# Mutating a minibinder against a Kocuria oxidase family protein

The target is a pyridoxamine 5'-phosphate oxidase family protein from Kocuria.

Target sequence: MTDQNPEPAAVLAAFVQRHPGGVLATHPAEGDFPEAAWVNLAVTGSGTIVFATDRRARKALNIGSRPEVSLVVVSGQGQEIQMEALARVLGGSEAEHAADALAIAHGESAEDPAYLCVVGLEPRWMRWVDVETSPPVMEENDL

Starting binder sequence: DKDYLKKAELQLAKFMLRHSEGKTDRQKELLEKYIDAAEAYVDDDDAEEEMDKAADDFYDELD

A model of the two together, with the target as the first chain:
Amino acid sequence: MTDQNPEPAAVLAAFVQRHPGGVLATHPAEGDFPEAAWVNLAVTGSGTIVFATDRRARKALNIGSRPEVSLVVVSGQGQEIQMEALARVLGGSEAEHAADALAIAHGESAEDPAYLCVVGLEPRWMRWVDVETSPPVMEENDL
Amino acid sequence: DKDYLKKAELQLAKFMLRHSEGKTDRQKELLEKYIDAAEAYVDDDDAEEEMDKAADDFYDELD
Repeated sequence: MTDQNPEPAAVLAAFVQRHPGGVLATHPAEGDFPEAAWVNLAVTGSGTIVFATDRRARKALNIGSRPEVSLVVVSGQGQEIQMEALARVLGGSEAEHAADALAIAHGESAEDPAYLCVVGLEPRWMRWVDVETSPPVMEENDL
Repeated sequence: DKDYLKKAELQLAKFMLRHSEGKTDRQKELLEKYIDAAEAYVDDDDAEEEMDKAADDFYDELD
């Protein structure tokens, strides 16, 4: 009776926790081309998707210039989530919780602690794709 | 909060079964096992290893 439709935000968080990495696309702070790079991902206990980078890196500068990003996460078995999000640099205890989640998922960061920048993502839209169904599934949700 | 993520895992497994039209009988069986294991994990922290195994079996990852 209480079996509600799964919440898109929860589905997204769990998928990222299961597949803790993806390709992040950012708007260039300088230049003409979208910029894409791999990021290791984690999910905090509250469900926030996070990654760490050097604050001098292009993705960090890009996010500082314009926070709209997209992310693709794949299972390796034909499932994929595409997502649009607002990125923000985390501070204080929020950044500490995120760094802890990243350490659990990936071990110690290779980033220089003096330049460590932890970024949280606020999802606004997602698309689920499964190419191992017949026909392939595509399902979109606003967040 | 561990409770949020436990429930989120169960929701993911149920979501995948709801969108499993055309998957093989084996794939659906693995999803049903994943759902059962995630339900157990919601109620019992000690079921985490069993849940991880069920998820890995579905995603075809080596344990």

Every complex described here is a model, and every binding outcome is a prediction rather than a measurement.

## E21D

Problem: The starting binder is the reference, meaning the best design so far. Its loop residue E21 grazes target T133, S134 and P135. What does shortening it with E21D do?

Solution: Predicted binding is essentially unchanged, so the reference stays. Aspartate keeps the charge and the same faint contacts.

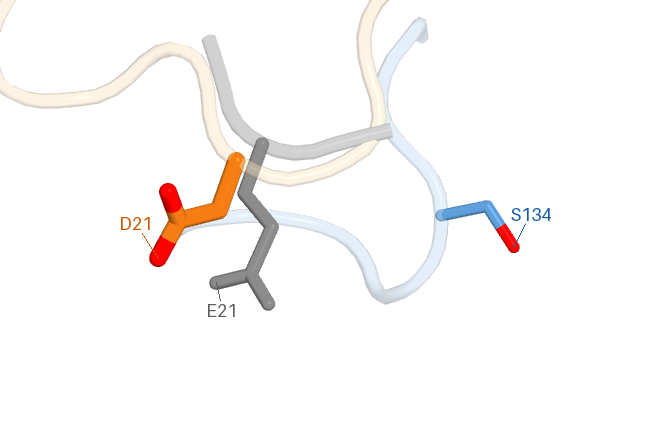
E21D near target S134, with the old side chain gray, the new one orange and target residues blue. Only one of the repeated predictions is pictured each time, with dashes for its possible hydrogen bonds; a bond that most other predictions lack is treated as absent in the text.

## E9W and E21L

Problem: Binder E9, in helix 1, forms a salt bridge with target R18. How does E9W fare alongside the peripheral loop mutation E21L?

Solution: The pair is computed to be strongly unfavorable. W9 lies against target Q17, and L21 only brushes target T133. Losing the E9 charge pair is a plausible cause, though neither mutation is tested alone.

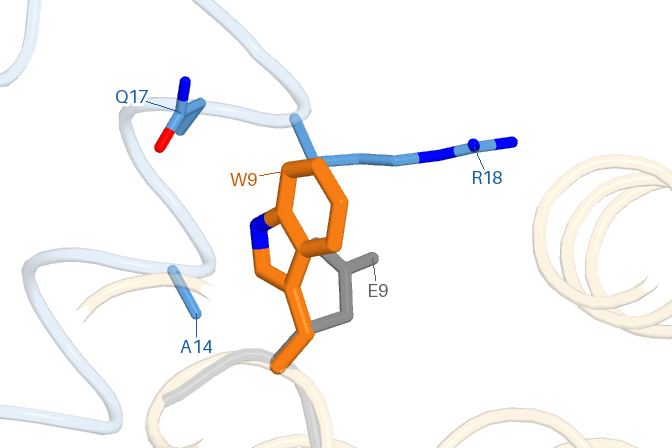
E9W beside target A14, Q17 and R18.

## Q11A

Problem: Binder Q11, in helix 1, touches target P6 and A10 and hydrogen-bonds to the backbone of target E7. What follows from Q11A?

Solution: The mutation is computed to be neutral and is not kept. Alanine only skims target A10 and V11, so the glutamine's contacts appear dispensable.

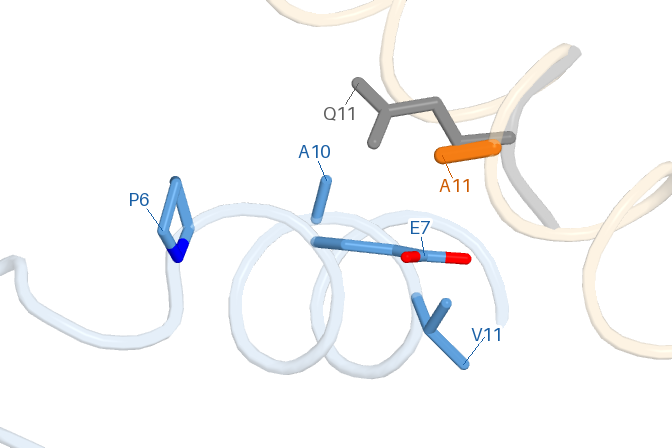
Q11A beside target P6, E7, A10 and V11.

## A8L and E61R

Problem: Binder A8, in helix 1, rests on target A10, while loop residue E61 has no lasting contact. What do A8L and E61R do?

Solution: Predicted binding is weaker. L8 reaches target A10, A13 and A14, and R61 stays free, but binder Q11 loses its hydrogen bond. The added bulk may shift the helix, although E61R could contribute.

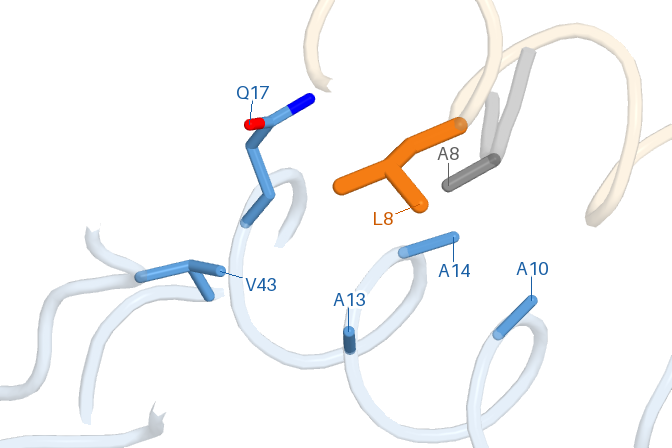
A8L among target A10, A13, A14, Q17 and V43.

## L5Y and A8M

Problem: In helix 1, binder L5 meets target Q17 and G45, and A8 meets target A10. What happens when L5Y and A8M enlarge both?

Solution: This design is expected to be a much weaker binder. It cannot be placed reliably on the target, so crowding is only a guess.

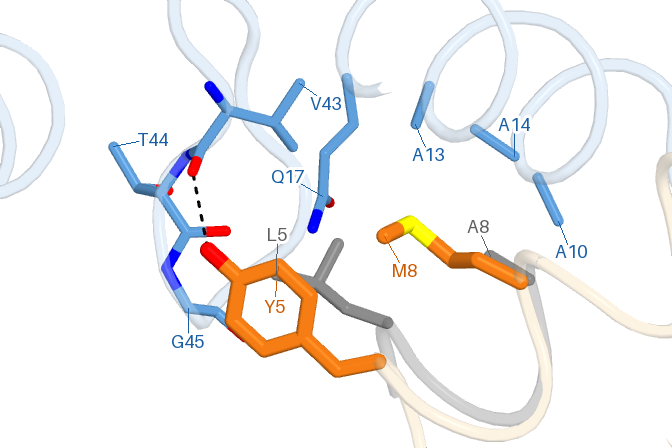
L5Y and A8M near target A10, Q17 and G45.

## L5N

Problem: L5N puts a polar amide where the binder's leucine contacts target Q17 and G45. How does the complex respond?

Solution: The mutation is predicted to destabilize it. N5 still touches target Q17 and hydrogen-bonds to the backbone of target T44, which probably does not repay the lost nonpolar surface.

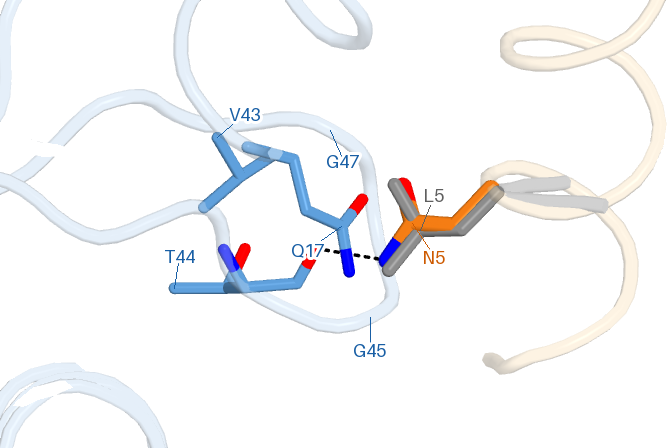
L5N near target Q17, T44 and G45.

## K14L

Problem: Binder K14, in helix 1, hardly reaches target P6. What is the effect of K14L?

Solution: Predicted binding is far weaker, and no dependable bound arrangement emerges. The lysine's sparse contact does not explain this.

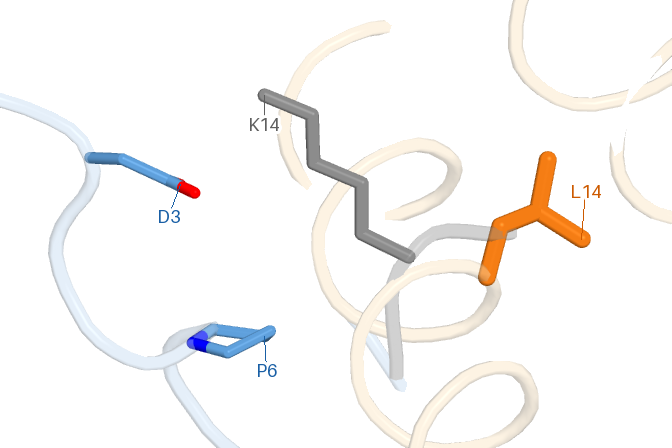
K14L laid onto the reference pose, near target D3 and P6.

## L5M and A8T

Problem: Binder L5 sits against target Q17 and G45, and A8 against target A10. How do L5M and A8T compare?

Solution: They are computed to be unfavorable. M5 adds target A13 and V43 to its neighbors, and T8 retains target A10. Threonine's poor fit to helices might outweigh the extra contact, but the effects are not separated.

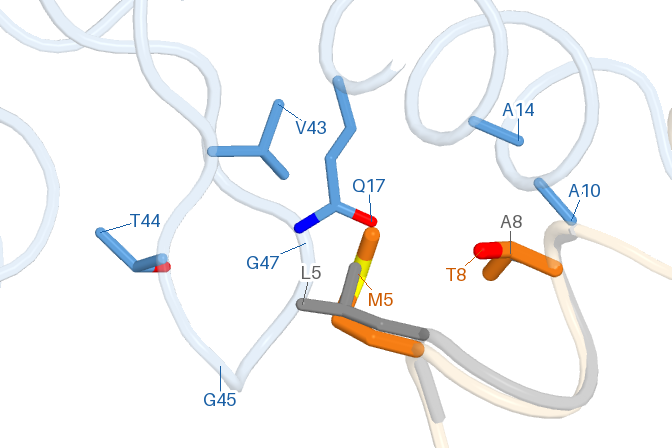
L5M and A8T near target A10, Q17, V43 and G45.

## L12F and F15M

Problem: In helix 1, binder L12 contacts target A14 and F15, while binder F15 contacts target P6, V11 and W128. What do L12F and F15M bring?

Solution: A weaker binder is expected. F12 gains target V11 and W128, while M15 loses target P6. This hydrophobic patch may depend on shape as well as nonpolar character.

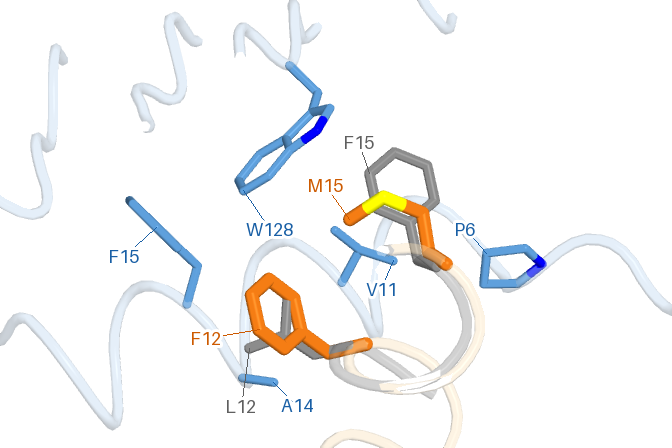
L12F and F15M against target P6, V11, A14, F15 and W128.

## Y4L and K23E

Problem: Binder Y4, in helix 1, covers target S46 and G47. Loop residue K23 pairs with target D130 and touches T133. What comes of Y4L with K23E?

Solution: Together they are predicted to destabilize the complex greatly, leaving the binder's placement uncertain. Repulsion between E23 and target D130 is plausible, and losing the ring may also matter.

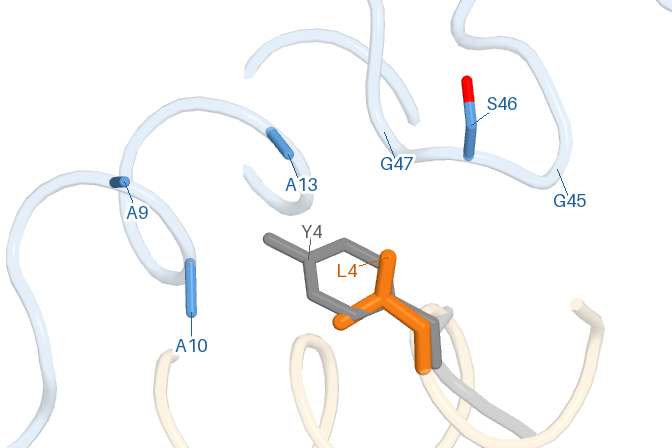
Y4L near target A13, S46 and G47.

## Y4F and L12N

Problem: Y4F removes a binder hydroxyl near target S46 and G47, and L12N replaces the leucine facing target A14 and F15. What results?

Solution: Predicted binding is weaker. F4 keeps its contacts and adds target A13, whereas N12 loses target F15. An amide in the hydrophobic patch is the likelier cause, though it is not isolated.

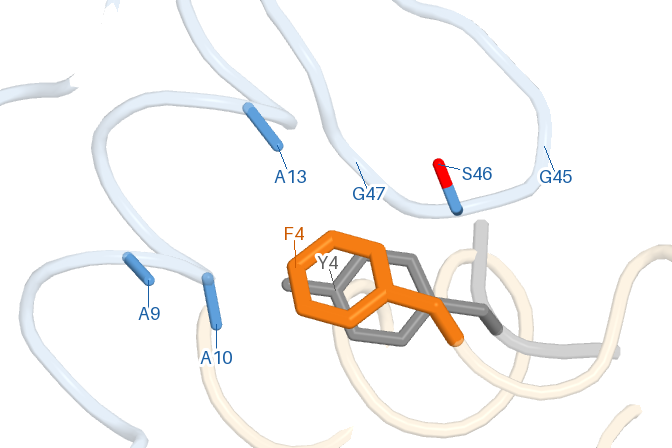
Y4F near target A13, S46 and G47.

## Q27R and D60L

Problem: Binder Q27, in helix 2, grazes target E132, and D60, in helix 3, has no persistent partner. How do Q27R and D60L fare?

Solution: The design is computed to be highly unfavorable. R27 forms a salt bridge with target D130 while binder K23 loses its own, suggesting competition. L60 stays off the target but could affect the fold.

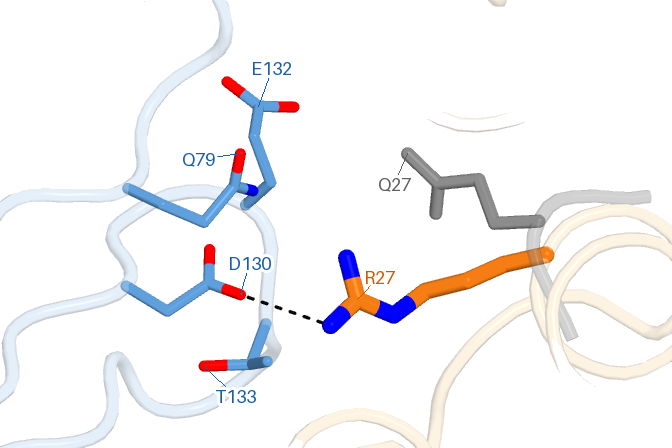
Q27R near target Q79, D130, E132 and T133.

## M51L

Problem: Binder M51, in helix 3, makes glancing contact with target R18. What does M51L change?

Solution: It is predicted to stabilize the complex, and this design becomes the reference. L51 remains marginal to the interface, but binder L12 now reaches target W128. Leucine may help indirectly by adjusting how the helices sit together.

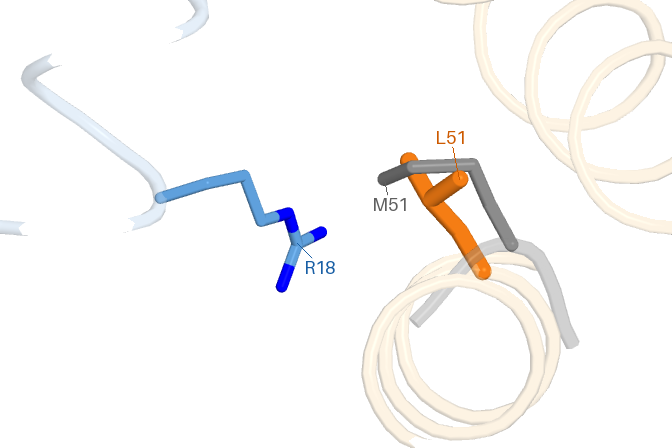
M51L beside target R18.

## Q11A and M16Q

Problem: In helix 1, binder Q11 contacts target P6, E7 and A10, and M16 leans on target W128. What happens with Q11A and M16Q?

Solution: Predicted binding is stronger, and both mutations join M51L in the reference. A11 makes only light contact, and Q16 stays on target W128. Binder L12 gains target V11, and binder R18 pairs with target E7. Q11A alone appears neutral in the starting binder, which points to M16Q or the combination.

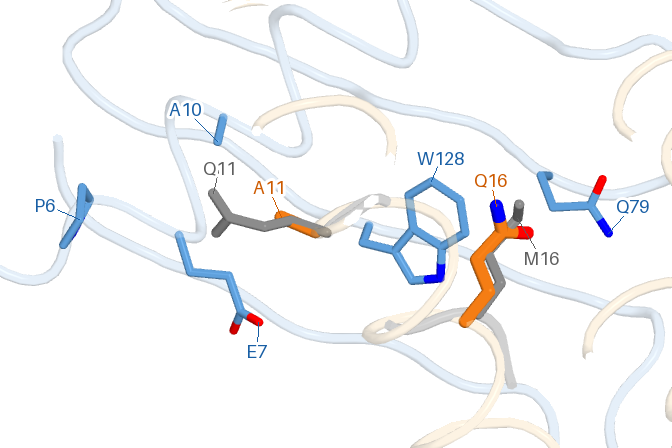
Q11A and M16Q near target P6, E7, A10, Q79 and W128.

## Y34W

Problem: Binder Y34, in helix 2, just reaches target R18. What does the larger ring of Y34W do?

Solution: Predicted binding is about level, and the reference stands. W34 settles against target R18, but binder L12 loses target V11 and W128, so gains and losses may cancel.

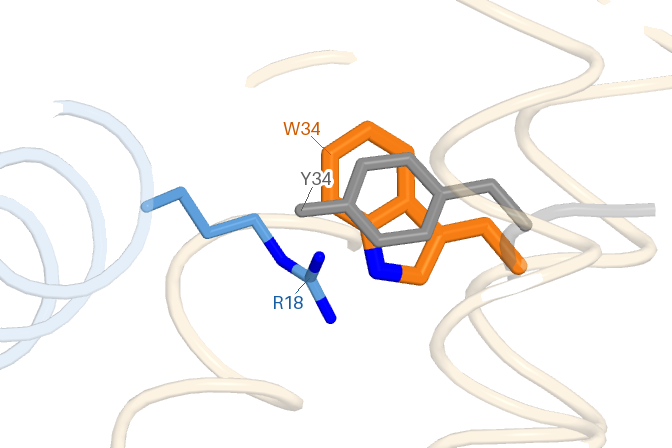
Y34W beside target R18.

## Q16R

Problem: Binder Q16 lies against target W128. How does adding a charge with Q16R turn out?

Solution: The mutation is computed to be unfavorable. R16 still meets target W128, but binder L12 loses target V11, and binder R18 switches from target E7 to E139. A long, charged side chain may disturb the local fit.

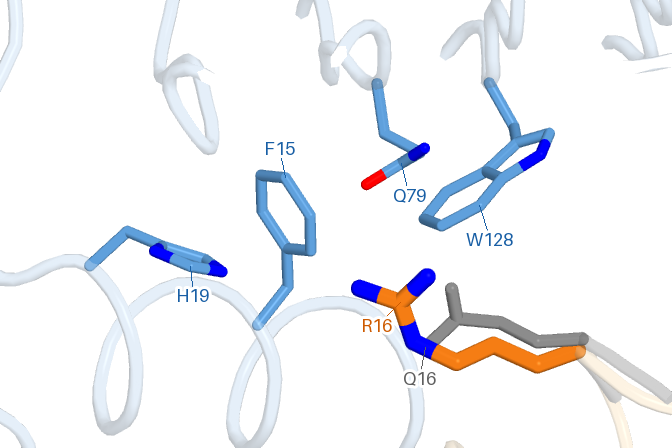
Q16R among target F15, H19, Q79 and W128.

## H19K

Problem: Binder H19, in the loop after helix 1, touches target V137. What follows from H19K?

Solution: A comparable binder is expected, and the mutation is not kept. K19 forms a salt bridge with target E139, perhaps offset by the loss of the bridge between binder R18 and target E7.

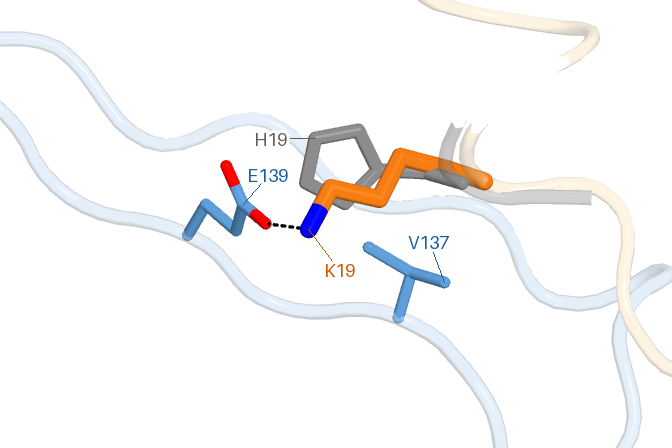
H19K near target V137 and E139.

## E9Q

Problem: Binder E9 pairs with target R18. What happens when E9Q keeps the shape but removes the charge?

Solution: Predicted binding is weaker. Q9 hydrogen-bonds to target Q17, R18 and the A14 backbone, yet these bonds apparently cannot replace the salt bridge, which the E9W design also lacks.

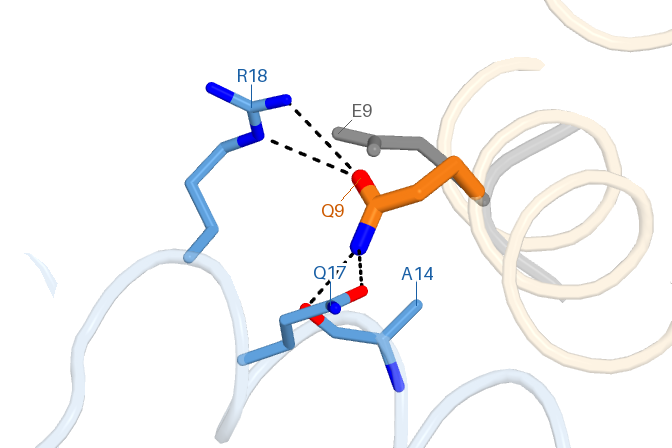
E9Q beside target A14, Q17 and R18.

## Y34N

Problem: Y34N swaps the binder ring that skims target R18 for a small amide. What is the effect?

Solution: It is predicted to destabilize the complex severely. N34 has no lasting target contact, and binder E9 and L12 both lose packing. Since tryptophan is tolerated, a large ring here may support the binder's fold.

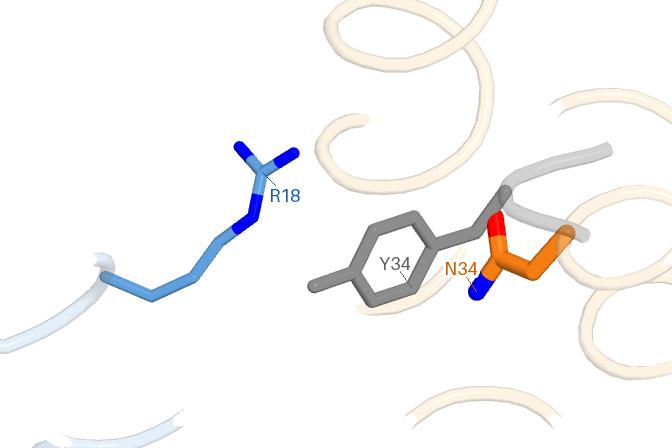
Y34N beside target R18.

## What the predictions favor

The best design carries Q11A, M16Q and M51L, and is expected to be a much stronger binder than the starting one.

Final binder sequence: DKDYLKKAELALAKFQLRHSEGKTDRQKELLEKYIDAAEAYVDDDDAEEELDKAADDFYDELD

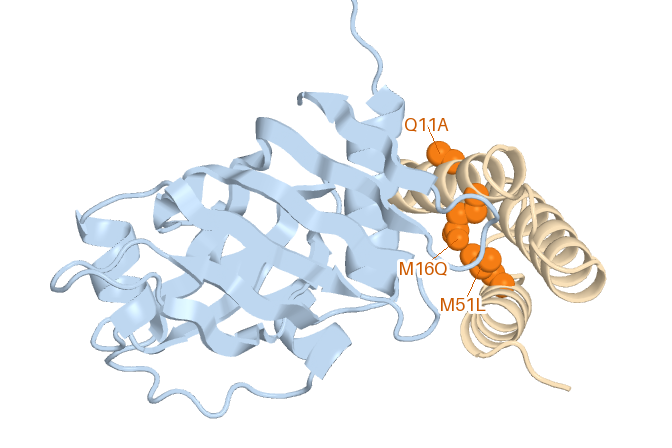
The final complex, with the target pale blue, the binder pale orange and the side chains changed by Q11A, M16Q and M51L as orange spheres.

Helix 1 carries most of the modeled interface. The predictions favor nonpolar L12 and F15 over the target patch of V11, A14, F15 and W128, with neutral Q16 alongside. They also favor a ring at binder position 4, leucine at 5 and a small alanine at 8, while alanine suffices at 11.

Complementary charges surround this core: binder E9 and D52 pair with target R18, binder R18 with target E7, and binder K23 with target D130. Despite little direct contact, the binder also does best with K14, L51 and an aromatic residue at 34.

The predictions argue against neutralizing binder E9, placing asparagine at 5 or 34, or placing arginine at 16. Less directly, paired mutations caution against bulk at 8, polarity at 12, an acid at 23 and arginine at 27.